# A helical minibinder against a Holospora phosphatase

A phenylalanine on one of the target's helices sat in the middle of the binding site, surrounded by other nonpolar side chains and a few charged ones. The target was the phosphorylated carbohydrates phosphatase from Holospora, possibly just one domain of it, and the binder was an 82-residue miniprotein. All structures were modelled and all binding effects scored computationally, with nothing measured.

Target sequence: MFSDSLTRWILLDFDNSLMATERLTVPLLIERFNALYKEYITDPLTESCFYAKFHGKTKKSLCEHLSDYFKIHVKYEDLYHEREHMVINVFRKNCVEMANNVIETLTIARQRYKLALVTNSALFRVFSAMRWAKNKRGEELAKLFGTSFFESGNTPKPLPDVYFFAMNELRTLPMQCLAVEDSVTGAKASIGAGITTFGYTGFSSDCQRSSEQLKAVGVKECFEDWEQFLNLI

Starting binder: SARKARRIVELTKFEMFMLVDSVPQDSPSINRLLARYERLLEDVYNRFIREGGKDLDRALREVERLKEEFVRRFEREKRRHQ

That phenylalanine, Phe127, met Glu10, Leu11 and Phe14 on the binder's first helix. Near the start of that helix, Arg3 lay against target Phe165 and Arg7 paired with target Glu169. Farther along, Phe17 and Met18 reached target Arg131 and Glu139, respectively. Each trial was built on the current lead, the best design up to that point, and compared with it.

## The two ends of the contact strip

Trial 1, Arg3Tyr/Met18Arg, was far inferior to the starting design by the score. Tyr3 kept the contact with target Phe165, added one with Phe150 and hydrogen-bonded to the backbone of Phe149 and Phe150. Binder Arg18 and Glu38 formed salt bridges with target Glu139 and Arg131, respectively, while Arg7 lost its bridge to Glu169. The added contacts did not explain the drop, and neither substitution could be blamed alone.

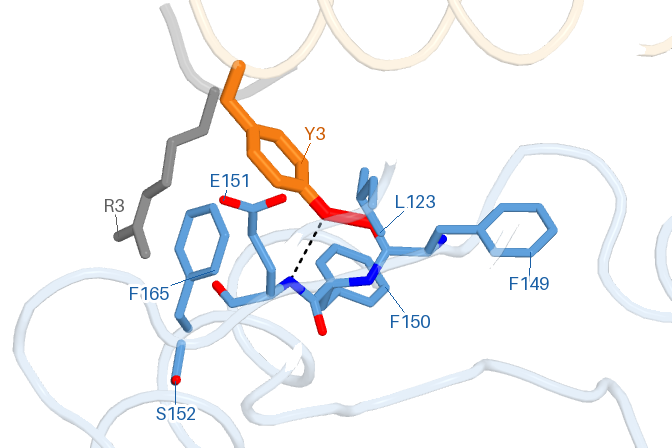
Arg3Tyr near target Phe149, Phe150 and Phe165, with the old side chain gray, the new one orange and target residues blue. Dashes in these pictures mark polar contacts in a single prediction; the discussion ignores those that don't recur across predictions.

Met18Val, in trial 2, was expected to give a stronger binder and became the current lead. Valine rested against target Glu139 as methionine had. Elsewhere, binder Arg3 gained a hydrogen bond to the Glu151 backbone, and Glu10 reached target Leu123. The shorter side chain may have let the helix settle more favorably along the site.

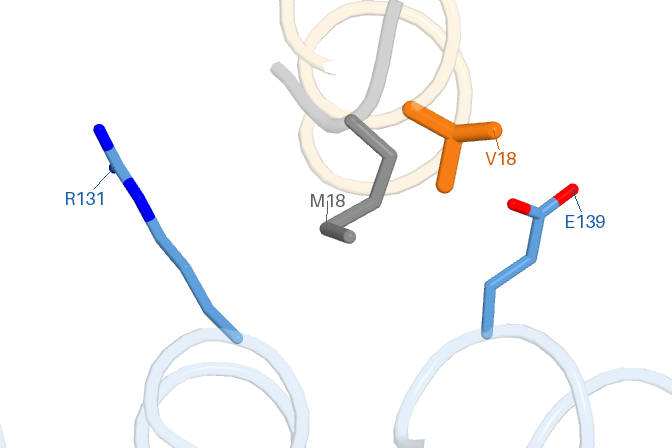
Met18Val beside target Arg131 and Glu139.

## The middle of the first helix

In trial 3, Arg7Met produced what was expected to be a much weaker binder. Arginine had lain against target Leu123 and Phe149 while pairing with Glu169, and the variant could not be placed reliably on the target. Losing the charge may have mattered in this sequence, but there were no new contacts to check that against.

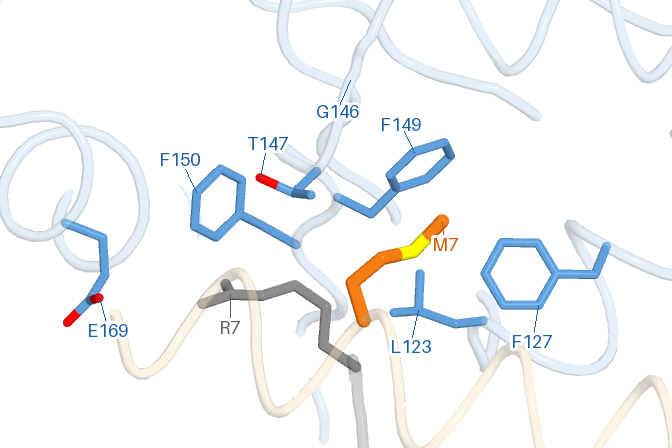
Arg7Met with target Leu123, Phe149 and Glu169.

Trial 4 introduced Glu10Gln, which the score rated far inferior. Glutamate had touched target Leu123, Phe124 and Phe127. With the binder now sitting differently, glutamine kept Leu123 and hydrogen-bonded to the Phe124 backbone, but no longer packed against either phenylalanine. Since the two side chains are similar in size, charge or hydrogen bonding probably made the difference.

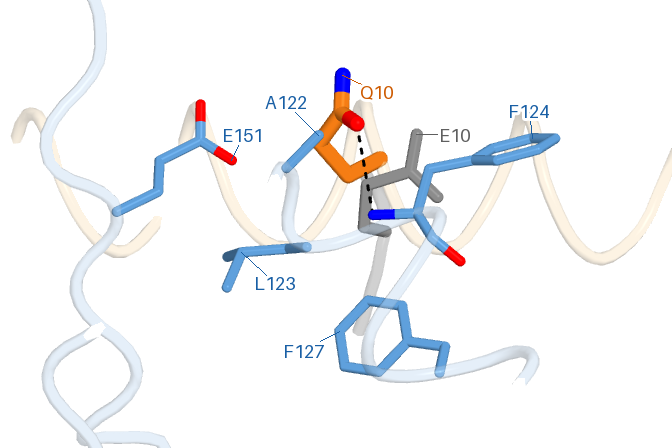
Glu10Gln alongside target Leu123, Phe124 and Phe127.

A much weaker binder was also predicted for Leu11Ser in trial 5. Leucine had spanned target Phe127 and Thr147, and with serine no dependable binding arrangement emerged. A small polar side chain presumably left that surface poorly covered.

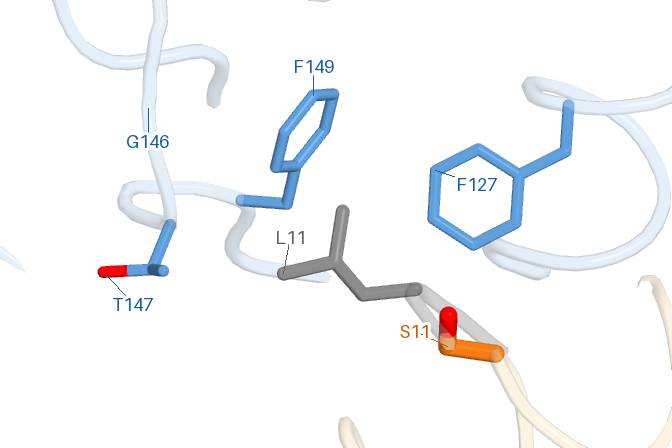
Leu11Ser facing target Phe127 and Thr147.

Trial 6 combined Leu11Lys/Glu38Trp and came out far inferior by the score. Leu11 had been seated on target Phe127 and Thr147, whereas Glu38, on the binder's second helix, only grazed Arg131. The variant's placement was uncertain. A charge against the nonpolar patch was a plausible cost, though the pair did not separate the two effects.

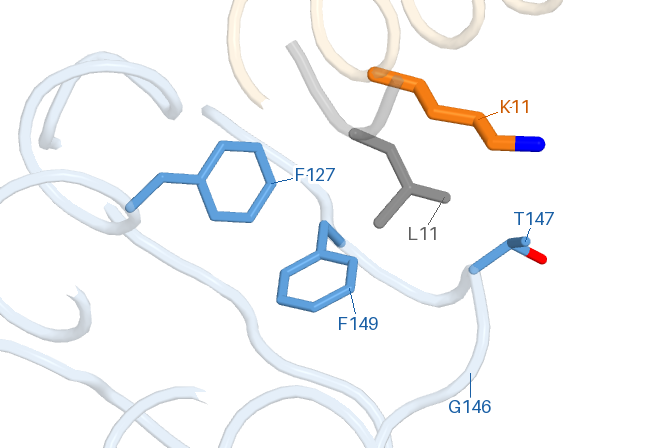
Leu11Lys near target Phe127, Thr147 and Phe149.

The Leu11Val variant of trial 7 was expected to be a weaker binder. Valine held on to target Phe127 but exchanged Thr147 for Phe149. The penalty was smaller than with serine, suggesting that nonpolar character helped and that leucine's reach or greater helix preference helped further.

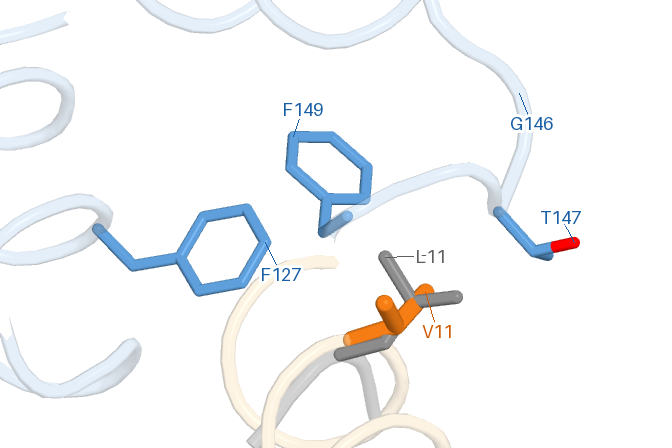
Leu11Val among target Phe127, Thr147 and Phe149.

## The second helix

Glu38Ile alone, in trial 8, was far inferior by the score. Glutamate had made only glancing contact with target Arg131, yet the variant had no reliable docked position. The contacts did not account for so large an effect. Longer-range attraction to Arg131, or an influence on the binder's own fold, may have been involved.

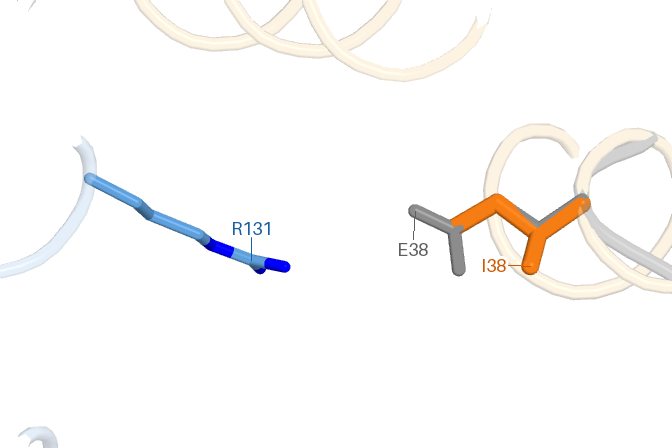
Glu38Ile near target Arg131, with the variant laid onto the earlier design's pose.

## The opening turns of the first helix

Trial 9 made Arg7Phe, and the prediction was a weaker binder. The ring touched target Phe127, Thr147 and Phe149, giving up arginine's Leu123 contact and Glu169 salt bridge. The binder shifted, bringing its Lys13 onto target Phe124, while its Arg3 left Glu151, Ser152 and Phe165 for Phe150 and Glu169. The rigid ring may have fitted only at the expense of Arg3's backbone hydrogen bonds.

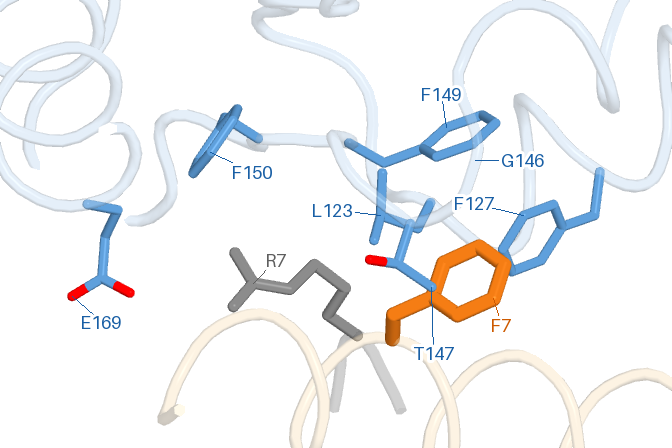
Arg7Phe with target Leu123, Phe127, Thr147, Phe149 and Glu169.

By the score, Arg3Ser/Glu10Arg in trial 10 was far inferior. In the current lead, Arg3 bonded to the backbone of target Glu151 and Ser152 and leaned on Phe165, while Glu10 touched Leu123, Phe124 and Phe127. No trustworthy complex was obtained for the variant. The shortening at position 3, the charge reversal at position 10, or both could have been responsible.

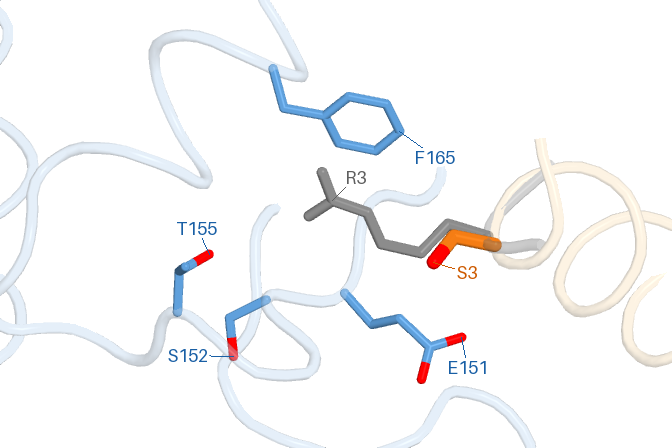
Arg3Ser near target Glu151, Ser152 and Phe165, with the variant superimposed on the earlier design's pose.

Arg3Ile followed in trial 11 and was expected to bind more weakly. Isoleucine retained the contact with target Phe165, but its hydrocarbon side chain could not hydrogen-bond to Glu151 or Ser152. This suggested that arginine's polar tip contributed something beyond packing.

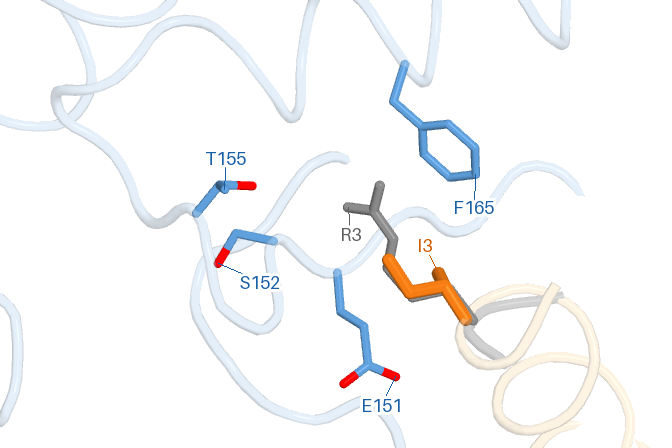
Arg3Ile beside target Glu151, Ser152 and Phe165.

Trial 12, Glu10Ile, proved far inferior by the score. Although glutamate's target neighbors Leu123, Phe124 and Phe127 were all hydrophobic, the isoleucine variant found no convincing placement. Its branched shape or lack of charge may have suited this position poorly.

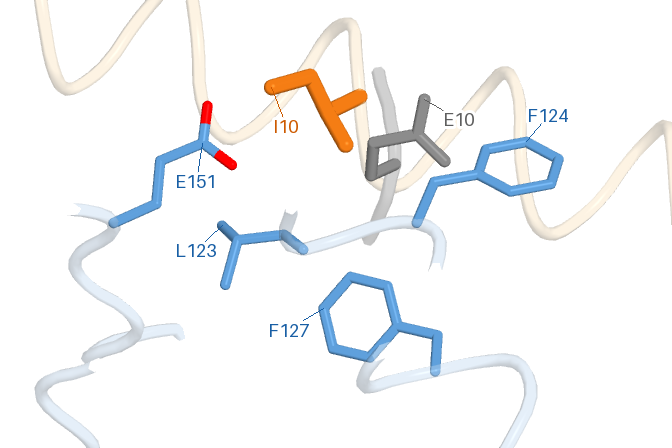
Glu10Ile next to target Leu123, Phe124 and Phe127.

## Along the face from target Thr147 to Arg131

Ile8Met/Phe17Gln, in trial 13, was superior by the score, and both substitutions joined Val18 in the current lead. Ile8 had made no consistent target contact in the preceding lead, whereas the longer methionine reached Thr147. Gln17 lay against target Arg131 as phenylalanine had, and binder Asp21 gained a salt bridge to that arginine. Either the added packing or a more polar setting for Arg131 could have helped, as neither substitution was tested alone.

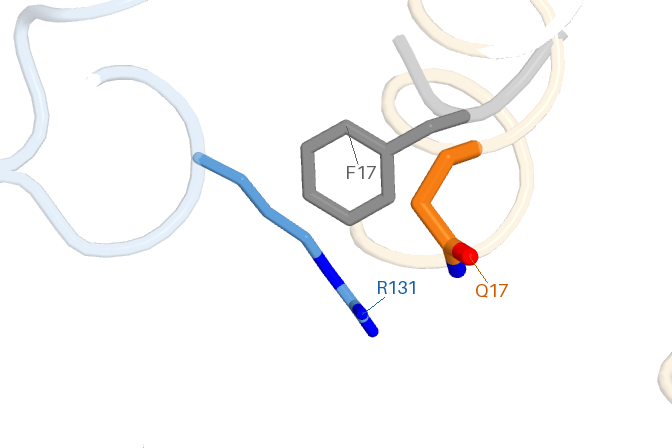
Phe17Gln against target Arg131.

Trial 14 applied Arg7Met to this new background, and the result was expected to be a stronger binder, so it became the current lead. Methionine kept target Leu123 and Phe149 and added Thr147. It gave up the Phe150 contact, a hydrogen bond to the Phe149 backbone and the Glu169 salt bridge.

The same substitution had been far inferior in trial 3, and the two backgrounds differed only by Ile8Met/Phe17Gln. Perhaps that pair steadied the binder enough for flexible nonpolar packing to replace the salt bridge.

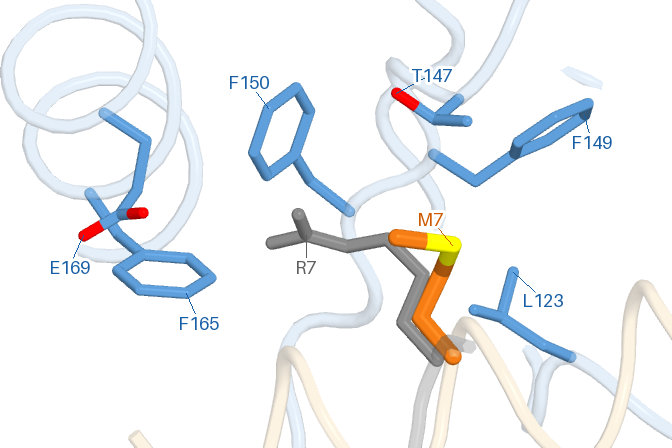
Arg7Met among target Leu123, Thr147, Phe149 and Glu169.

With Glu10Met, trial 15 was inferior by the score. Methionine touched target Phe124 and Phe127 just as glutamate had, so the contacts offered no explanation. Together with the glutamine and isoleucine results, this pointed to a preference for the negative charge, although no salt bridge was seen.

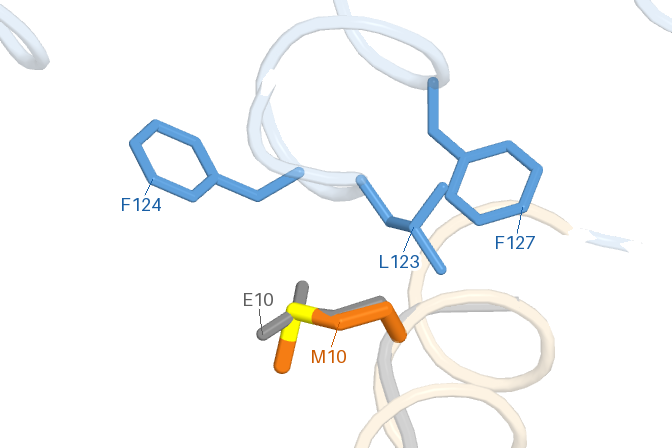
Glu10Met beside target Phe124 and Phe127.

Trial 16 paired Leu11Tyr/Phe14His, for which much weaker binding was predicted. Tyr11 kept target Thr147 and Phe149 but lost Phe127. Phe14 had nestled among target Phe127, Met130, Arg131, Glu139 and Ala142, whereas histidine packed only against Phe127 and hydrogen-bonded to Glu139. The binder moved, pulling Met7 off Thr147 and Glu10 off Phe127. Extra bulk at position 11 and a smaller, more polar ring at position 14 were both plausible causes.

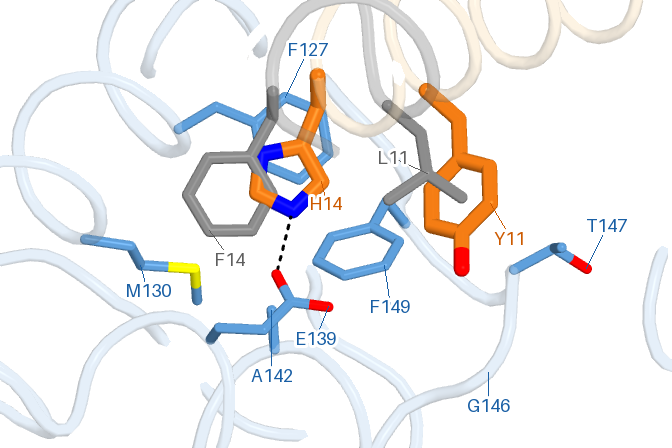
Leu11Tyr/Phe14His with target Phe127, Met130, Glu139, Thr147 and Phe149.

## What the target wants from a binder

The best design overall came from trial 14. It carried Arg7Met/Ile8Met/Phe17Gln/Met18Val, was far superior to the start by the score, and had a confidently predicted interface.

Final binder: SARKARMMVELTKFEMQVLVDSVPQDSPSINRLLARYERLLEDVYNRFIREGGKDLDRALREVERLKEEFVRRFEREKRRHQ

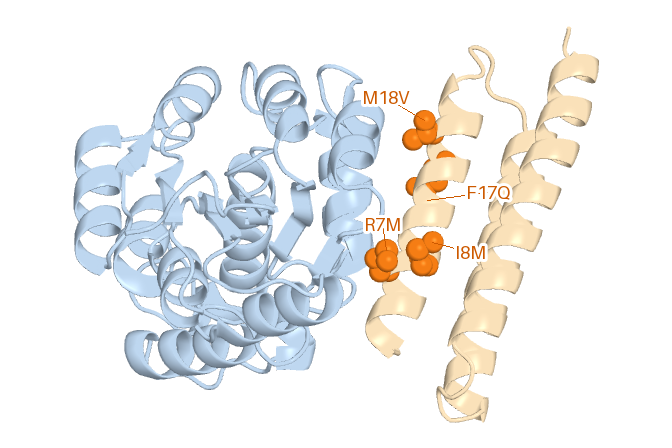
The whole final complex, with the target pale blue, the binder pale orange and side chains that differ from the start as orange spheres.

The predictions favored a helix with a nonpolar center: Leu11 over target Phe127, Thr147 and Phe149, and Phe14 among Phe127, Met130 and Ala142. Beside them, glutamate was preferred at binder position 10 over every replacement tried. At one end, Arg3 supplied both backbone hydrogen bonds and packing against target Phe165. At the other, compact Val18 was favored against target Glu139, while Gln17 and Asp21 met Arg131. Met8 and Gln17 were favored as a pair, and methionine was preferred at position 7 only with that pair present.

The predictions disfavored shorter side chains at position 11, phenylalanine at position 7, loss of arginine at position 3 and isoleucine in place of the peripheral Glu38. Lysine or tyrosine at position 11 and histidine at position 14 also looked unfavorable, though each was tried only alongside another substitution.